The target was a bacterial DUF3658 domain-containing protein, possibly just one domain of it: MVDAVVEQVDRFILGFANAHWQKVAMVIAVAMTSRDLEFPDDVDDAELVASRVVALIEGGLLECRGDPAEWRHSEVRLVAG

The starting nanobody, numbered sequentially along its chain: QVQLVESGGGLVQAGGSLRLSCAASGRTDDIFAMGWFRQAPGKEREFVAAIVWLNGGTYYADSVKGRFTISRDNAKNTVYLQMNSLKPEDTAVYYCAAIEIPTRRGARPELYDYWGQGTQVTVSS

This is the structural model for those sequences.
């Protein structure tokens, strides 16, 4: 169950991201308004999305400029290749 | 500190239209979303509509879908509620509200950080 929501959020983030720099704040805003995502009641929805952005950067799937812990002030894009 | 000032309320005949405005001032940089709630006498405050500041995503209560439209003007830090096809049951005090913490649960009034003083909307039959 928890793994399913994490997988859903990761898929969403990677599906939204592209080769252009995009604000992490925008990734979060789109996630908060998307009808394609479902969050359990006991999960902090925005915090989960922010943490998955960081995890995807650490896993080498997203490139980051700015401090990834400061989602209001950072940007991401897909890693090429 | 954020201040919210509503305007545009008044008396209107059923079937008519009214446009509410809510101007935000103060520390507005961190606002995530703004919305409208309403409260009729003897009833609990109920969600009407909200708009996410950054991407313009909107939410509506089922009771107003298709009749009300929320919009924003980011340059003026202002949100609008266009209310069409008004019914007597839309009569209420309408409150503007703003939330800083991102959430999908924007219909829950307890999550909103700032509130206006309200504007009366009265729909006569």
């Amino acid at each position: 169950m928890v793994d399913a929501v994490v997988e859903q959020v990761d898929r969403f983030i990677l599906g939204f991201a592209n080769a252009h720099w995009q604000k992490v704040a925008m990734v979060i805003a789109v996630a908060m308004t998307s009808r394609d995502l479902e969050f359990p009641d006991d999960v902090d929805d925005a915090e989960l999305v922010a943490s998955r952005v960081v995890a995807l950067i650490e896993g080498g799937l997203l490139e980051c400029r700015g401090d990834p812990a400061e989602w209001r002030h950072s940007e991401v894009r897909l890693v090429a290749g | 500190q954020v201040q919210l000032v509503e305007s545009g309320g008044g008396l209107v005949q059923a079937g008519g239209s009214l446009r509410l405005s809510c101007a935000a001032s103060g520390r507005t940089d961190d606002i995530f979303a703004m919305g409208w709630f309403r409260q009729a006498p003897g009833k609990e405050r109920e969600f009407v509509a909200a708009i996410v500041w950054l991407n313009g995503g909107t939410y509506y209560a089922d009771s107003v879908k298709g009749r009300f439209t929320i919009s924003r003007d980011n340059a003026k830090n202002t949100v609008y509620l266009q209310m069409n096809s008004l019914k007597p049951e839309d009569t209420a005090v309408y409150y503007c509200a703003a939330i800083e913490i991102p959430t999908r649960r924007g219909a829950r009034p307890e999550l909103y950080d700032y509130w206006g003083q309200g504007t009366q909307v009265t729909v006569s039959s």

All structures and binding outcomes here were computed, and none was measured by experiment.

## Mutant 1

The binder's first swaps were Y to H at position 59 (CDR2) and P to V at position 102 (CDR3). Y59 had hydrogen-bonded to the target's M32 backbone and touched its T33; P102 had rested against target I28, A46 and W71. Relative to the current lead, still the starting design, the pair was likely very detrimental to binding. No reliable pose emerged, and both swaps were dropped.

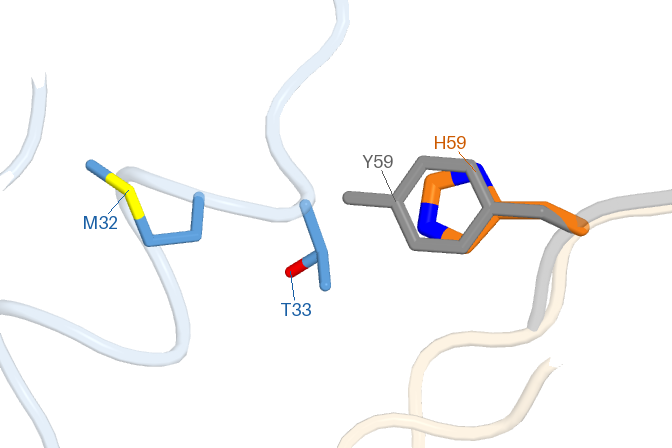
Y to H at position 59, overlaid on the earlier pose near M32 and T33, with the old side chain gray, the new orange and target residues blue. Dashes in these pictures mark polar contacts in a single prediction; the description keeps to bonds found in a majority of the models.

## Mutant 2

The swaps were D to G at position 30 (CDR1) and R to T at position 105 (CDR3). D30 had touched target R72, while R105 had salt-bridged to target D45 and hydrogen-bonded to the P40 and V43 backbones. Predictions suggested this mutant might well bind far less tightly than the current lead. Its placement was uncertain; threonine lacks arginine's charge and reach, a plausible cause.

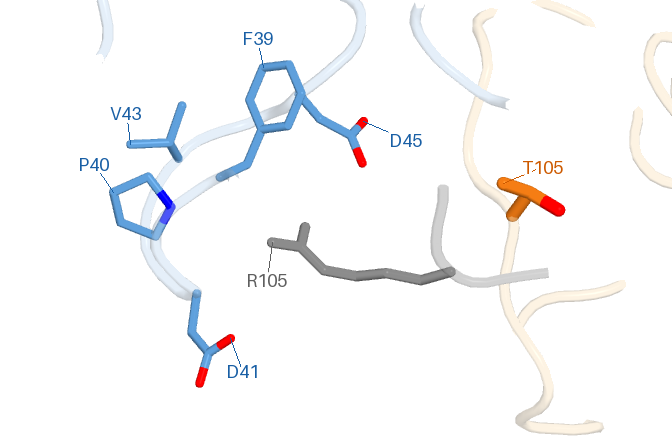
R to T at position 105, overlaid on the earlier pose near target P40, V43 and D45.

## Mutant 3

This mutant combined D to W at position 30, G to N at position 57 and R to Y at position 105. D30 had met target R72, G57 had grazed target T33, and R105 had paired with target D45. Binding was predicted to be severely impaired. Without a dependable pose, the lost charges and added bulk could not be weighed separately.

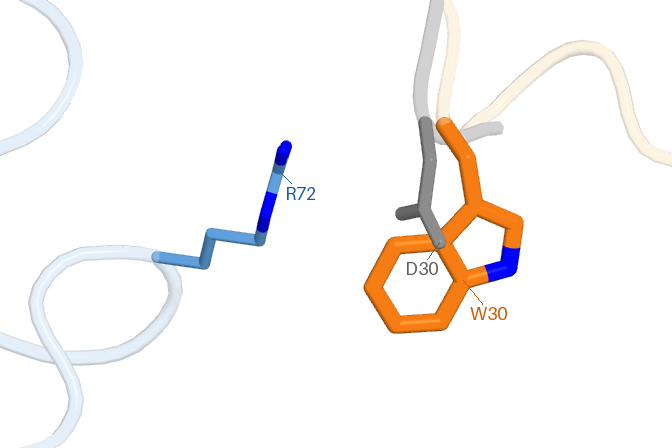
D to W at position 30, overlaid on the earlier pose beside target R72.

## Mutant 4

T to A at position 103 accompanied R to Y at position 105. T103 had only brushed target M32 and D45, whereas R105 had gripped the target's loop from P40 to D45. Predicted affinity sank far below the current lead's. No convincing complex formed, and the recurring loss of R105 made it the likelier culprit.

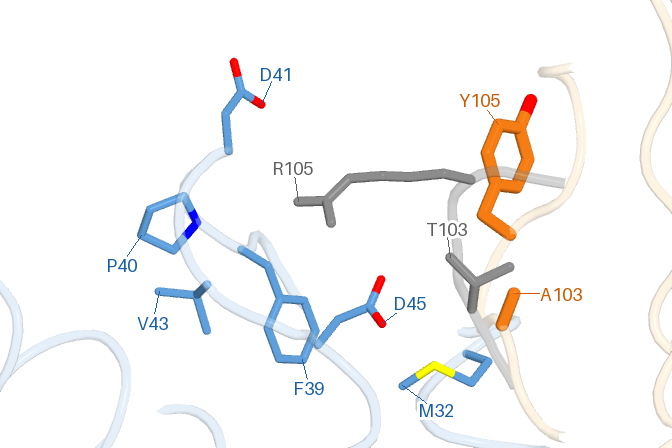
T to A at position 103 and R to Y at position 105, overlaid on the earlier pose near target M32 and D45.

## Mutant 5

The swaps were G to I at position 57 and I to T at position 101. G57 had skimmed target T33, and I101 had made no lasting contact. Carrying both, the binder formed a stronger modelled interaction and became the current lead.

I57 packed against target T33, while T101 remained unengaged. Isoleucine can cover threonine's methyl group, which perhaps outweighed the binder's lost contacts, from N55 to target A29, Y59 to the M32 backbone and R105 to the P40 backbone. Neither swap was tested alone.

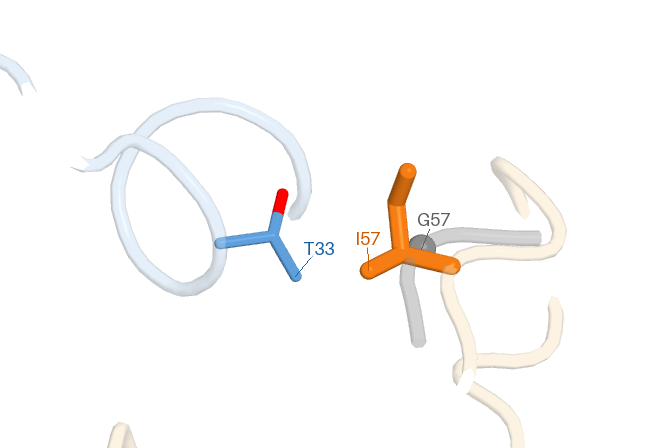
G to I at position 57, beside target T33.

## Mutant 6

Y to H at position 59 joined R to L at position 104. Y59 had leaned on target T33. R104 had hydrogen-bonded to the backbones of target A31, S34 and L37 and lain against M32, F39 and D45. The computed effect on binding was strongly unfavorable. No trustworthy pose resulted; leucine's inability to form side-chain hydrogen bonds may have contributed.

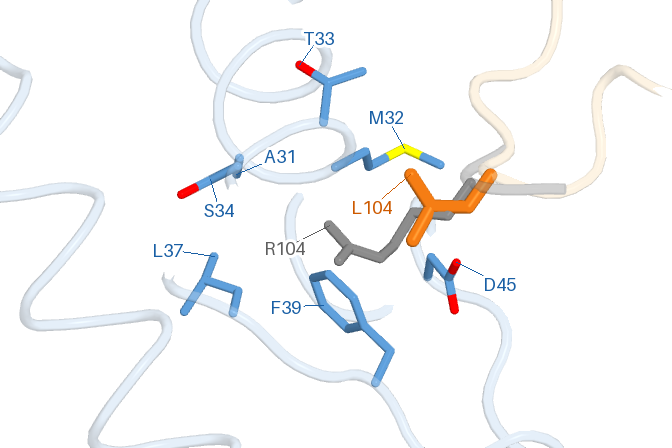
R to L at position 104, near target A31, S34, L37 and D45.

## Mutant 7

The swaps were L to V at position 54 and R to T at position 104. L54 had covered the target's helical A25, M26 and A29, and R104 had bonded to the backbone of target A31, S34 and L37. The pair was predicted to be highly detrimental to binding. Both side chains became shorter, but no credible pose was available to explain the result.

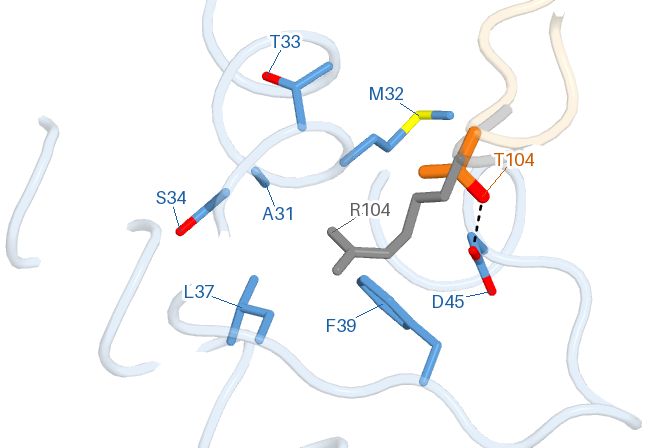
R to T at position 104, near target M32, F39 and D45.

## Mutant 8

P to L at position 102 came with R to F at position 105. P102 had nestled against target I28, A46 and W71, and R105 had salt-bridged to target D45. This mutant was expected to bind much less tightly than the current lead. It found no settled pose, perhaps because it sacrificed both proline's rigidity and arginine's charge.

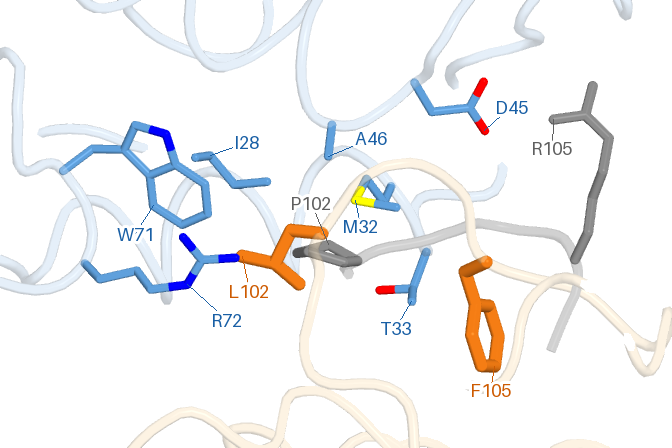
P to L at position 102 and R to F at position 105, near target I28, D45 and W71.

## Mutant 9

The swaps were T to K at position 101, which had lacked steady contact, and P to L at position 102, which had touched target I28, A46 and W71. Modelled binding was badly impaired. The pose was unresolved even with binder R105 retained, suggesting that the proline mattered too, although the lysine could have been responsible.

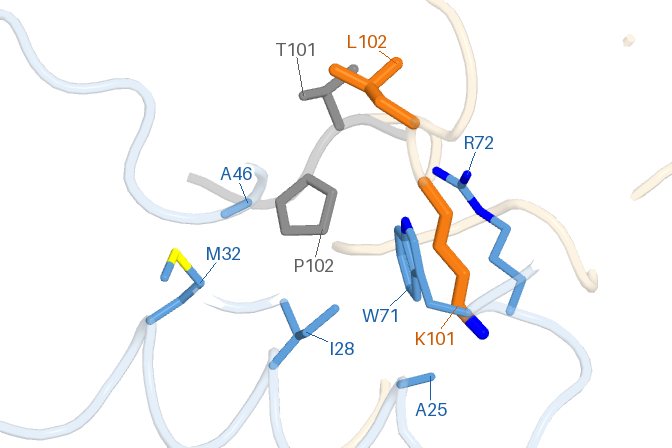
T to K at position 101 and P to L at position 102, overlaid on the earlier pose near target I28 and W71.

## Mutant 10

F to M at position 32 was paired with I to Y at position 57. The binder's F32 had lain on target A29 and M32, and its I57 on target T33. Predicted affinity fell far below the current lead's. No firm pose emerged; flexible methionine may have replaced the flat ring poorly, or tyrosine may have been too bulky.

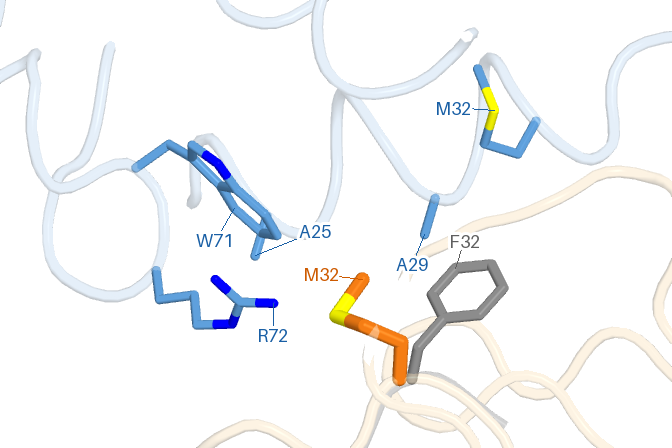
F to M at position 32, near target A29 and M32.

## Mutant 11

CDR3 received I to L at position 99, R to T at position 104 and G to V at position 106. Only R104 had made steady contacts, with target A31, M32, S34, L37, F39 and D45. With these swaps, the predicted interaction was stronger, and the mutant became the current lead.

T104 gave up arginine's bonds to the target backbone but still touched M32 and F39, and hydrogen-bonded to D45 through both backbone and side chain. Binder T103 also bonded to target D45, and R105 regained the P40 and V43 backbones. L99 and V106 made no steady contact but may have shaped the loop. Since T104 also appeared in mutant 7, its value evidently depended on context.

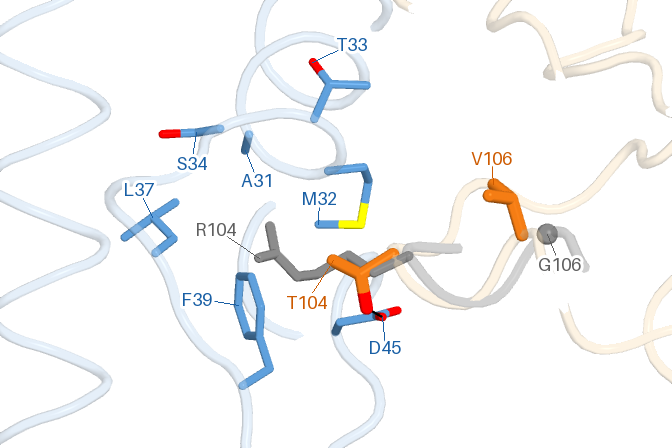
R to T at position 104 and G to V at position 106, with target M32, F39 and D45.

## Mutant 12

The swaps were W to R at position 53, L to I at position 54 and T to S at position 104. W53 had lacked steady contact, L54 had covered target A25, M26 and A29, and T104 had engaged target M32, F39 and D45. The computed effect on binding was about nil, so the current lead stayed.

R53 remained unengaged, I54 touched only target M26, and binder D30 and E100 lost target R72. S104 lost target F39 but kept M32 and both bonds to D45, suggesting that a small hydroxyl-bearing residue sufficed.

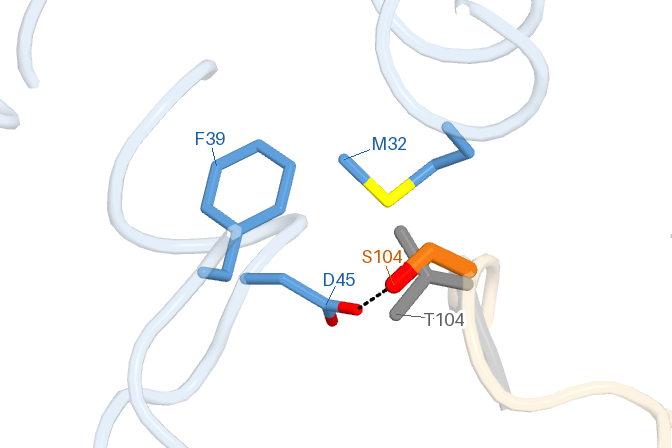
T to S at position 104, with target M32, F39 and D45.

## Mutant 13

T to N at position 104 accompanied R to Y at position 105. Both old residues had bonded to target D45, and R105 had also held target P40, D41 and V43. The pair was likely very detrimental to modelled binding.

The binder shifted: N104 bonded to target D45 and the V43 backbone, while Y105 merely rested on target D44. Binder D30 traded its salt bridge with target R72 for one with K23. These contacts apparently could not replace the arginine anchor.

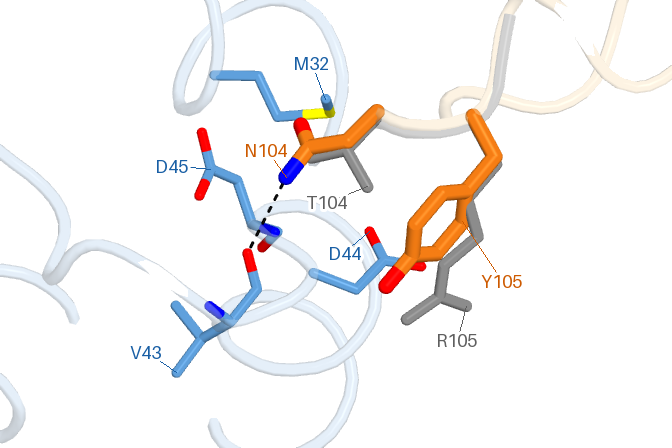
T to N at position 104 and R to Y at position 105 near target V43, D44 and D45, with the old binder overlaid on the new pose.

## Mutant 14

This mutant combined L to V at position 54, T to R at position 103 and R to Y at position 105. L54 had touched target A25, M26 and A29; T103 and R105 had both bonded to target D45. It was predicted to bind far less tightly than the current lead. No reliable pose appeared, so a nearby arginine apparently did not compensate for losing R105.

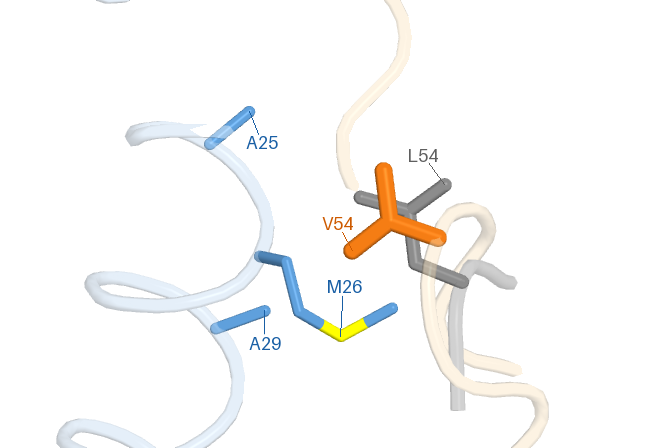
L to V at position 54, near target A25, M26 and A29.

## Mutant 15

The swaps were Y to F at position 59, P to V at position 102 and R to S at position 105. The old residues had contacted, respectively, target T33, target I28 and W71, and the target loop around D45. Computed binding was greatly impaired. The complex was ill-defined, as with every earlier replacement of P102.

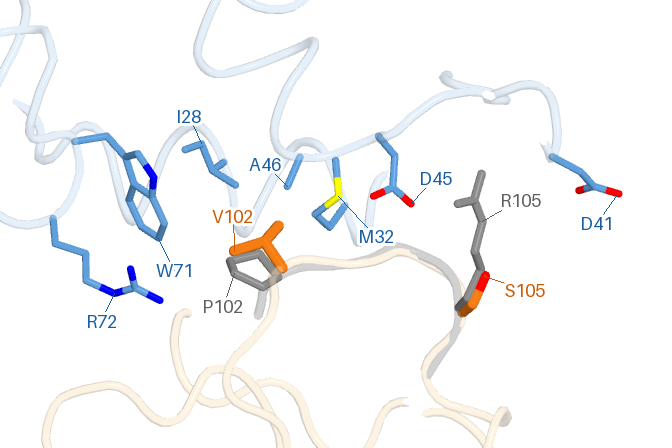
P to V at position 102 and R to S at position 105, overlaid on the earlier pose near target I28, D45 and W71.

## Mutant 16

D to S at position 30 came with I to R at position 57 and T to S at position 103. D30 had salt-bridged to target R72, I57 had touched target T33, and T103 had bonded to target D45. Predicted affinity dropped below the current lead's.

S103 kept its bond, but S30 lost contact. R57 bonded to the target's T33 backbone yet lay close to its R35, so like-charge repulsion may have added to the cost.

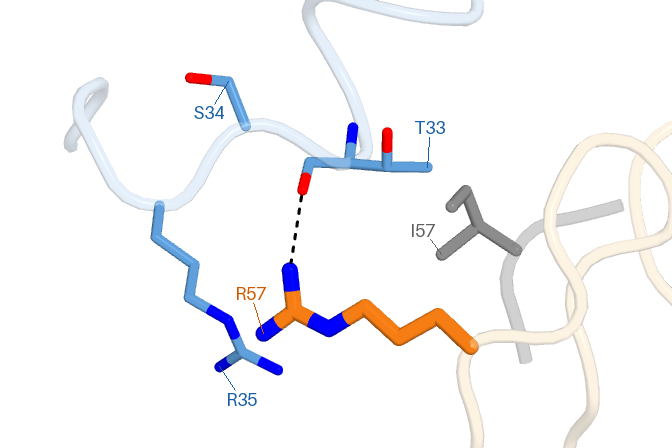
I to R at position 57, with target T33 and R35.

## Mutant 17

The swaps were E to W at position 100 and T to W at position 104. E100's backbone had bonded to target R72, and T104 had sat against target M32, F39 and D45. Carrying both, the binder formed a far weaker predicted interaction. No dependable pose was found; the large rings may have crowded the interface or distorted CDR3.

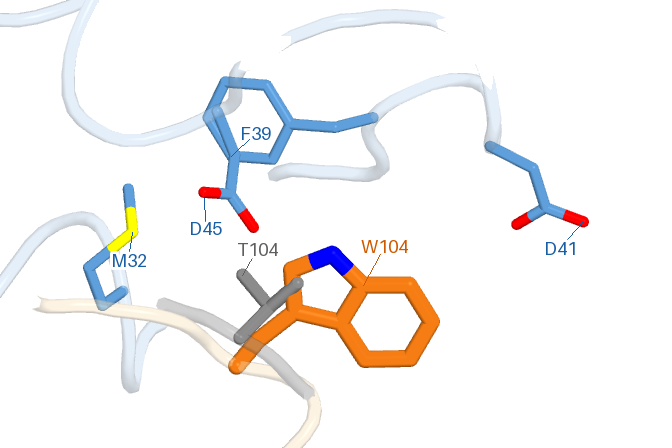
T to W at position 104, overlaid on the earlier pose near target M32, F39 and D45.

## Mutant 18

This mutant carried N to I at position 55, T to Y at position 101 and T to R at position 104. N55 had hydrogen-bonded to target T33, T101 had been unengaged, and T104 had bonded to target D45. The modelled effect on binding was sharply unfavorable.

I55 touched target M26, V30 and T33, Y101 reached target D44 and A46, and R104 recovered its old bonds to the target backbone. However, hydrogen bonds from binder positions 55, 103, 104 and 105 to target T33, D45 and P40 disappeared, perhaps outweighing those gains.

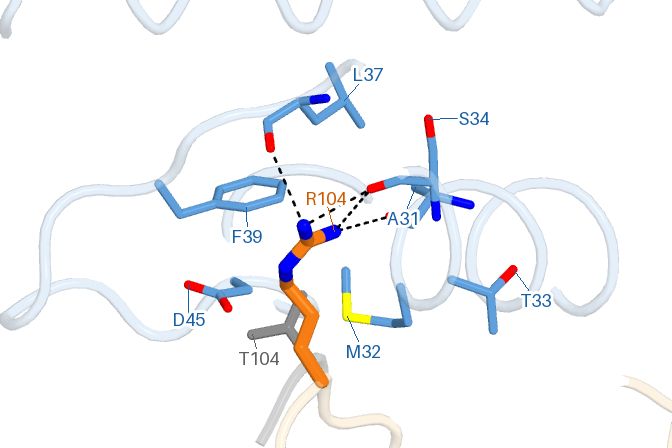
T to R at position 104, with target A31, S34, L37 and D45.

## Mutant 19

The swaps were V to A at position 52 and L to V at position 54. V52 had pressed on target T33, and L54 on target A25, M26 and A29. The pair was predicted to benefit binding and was carried forward.

A52 only grazed target T33, while V54 met target A29 and V30. Binder F32 and N55 gained packing against T33, although Y59 lost it and D30 lost target R72. The smaller pair may have let the helix sit more snugly. V54 had also featured in mutants 7 and 14, so it guaranteed nothing alone.

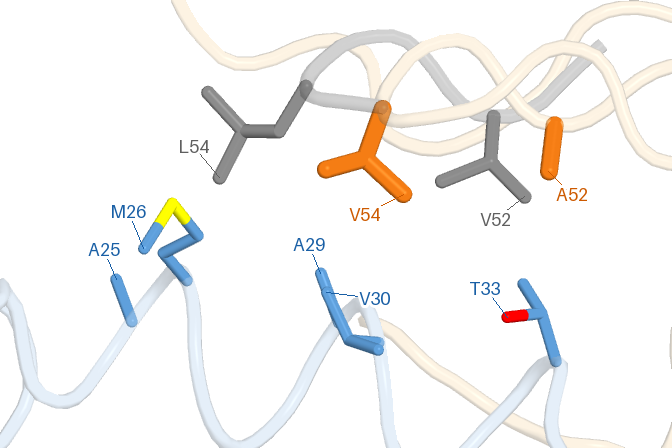
V to A at position 52 and L to V at position 54, with target A29, V30 and T33.

## What the target wanted

Mutant 19 was the best design overall, with a confidently modelled interface and much better predicted binding than the start. It retained the swaps of mutants 5, 11 and 19: QVQLVESGGGLVQAGGSLRLSCAASGRTDDIFAMGWFRQAPGKEREFVAAIAWVNGITYYADSVKGRFTISRDNAKNTVYLQMNSLKPEDTAVYYCAALETPTTRVARPELYDYWGQGTQVTVSS

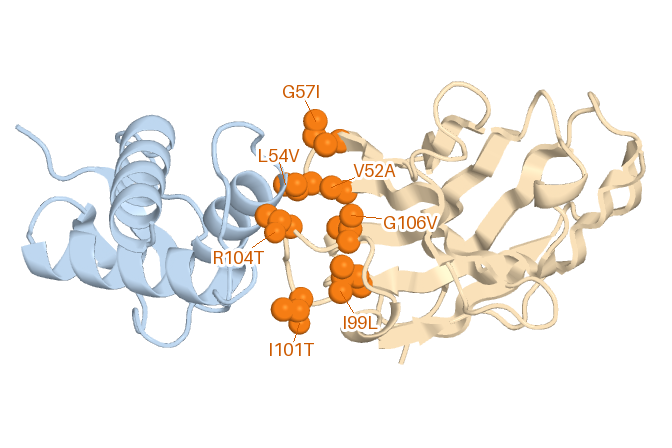
The final complex, with the target pale blue, the binder pale orange and side chains differing from the start as orange spheres.

The predictions favored a polar grip on target D45: small hydroxyl-bearing residues at binder positions 103 and 104, and arginine at 105 for the salt bridge and bonds to the target's P40 and V43 backbones. They also favored proline at binder position 102, against target I28 and W71.

Along the target helix from A29 to T33, they favored the binder's aromatic F32, compact A52 and V54, hydrogen-bonding N55 and hydrophobic I57. Contact with target R72 appeared dispensable.

Although swaps were always tested in combination, the predictions argued most consistently against replacing binder P102 or R105. More tentatively, they disfavored leucine or tryptophan at binder position 104 and a positive charge at position 57, beside target R35.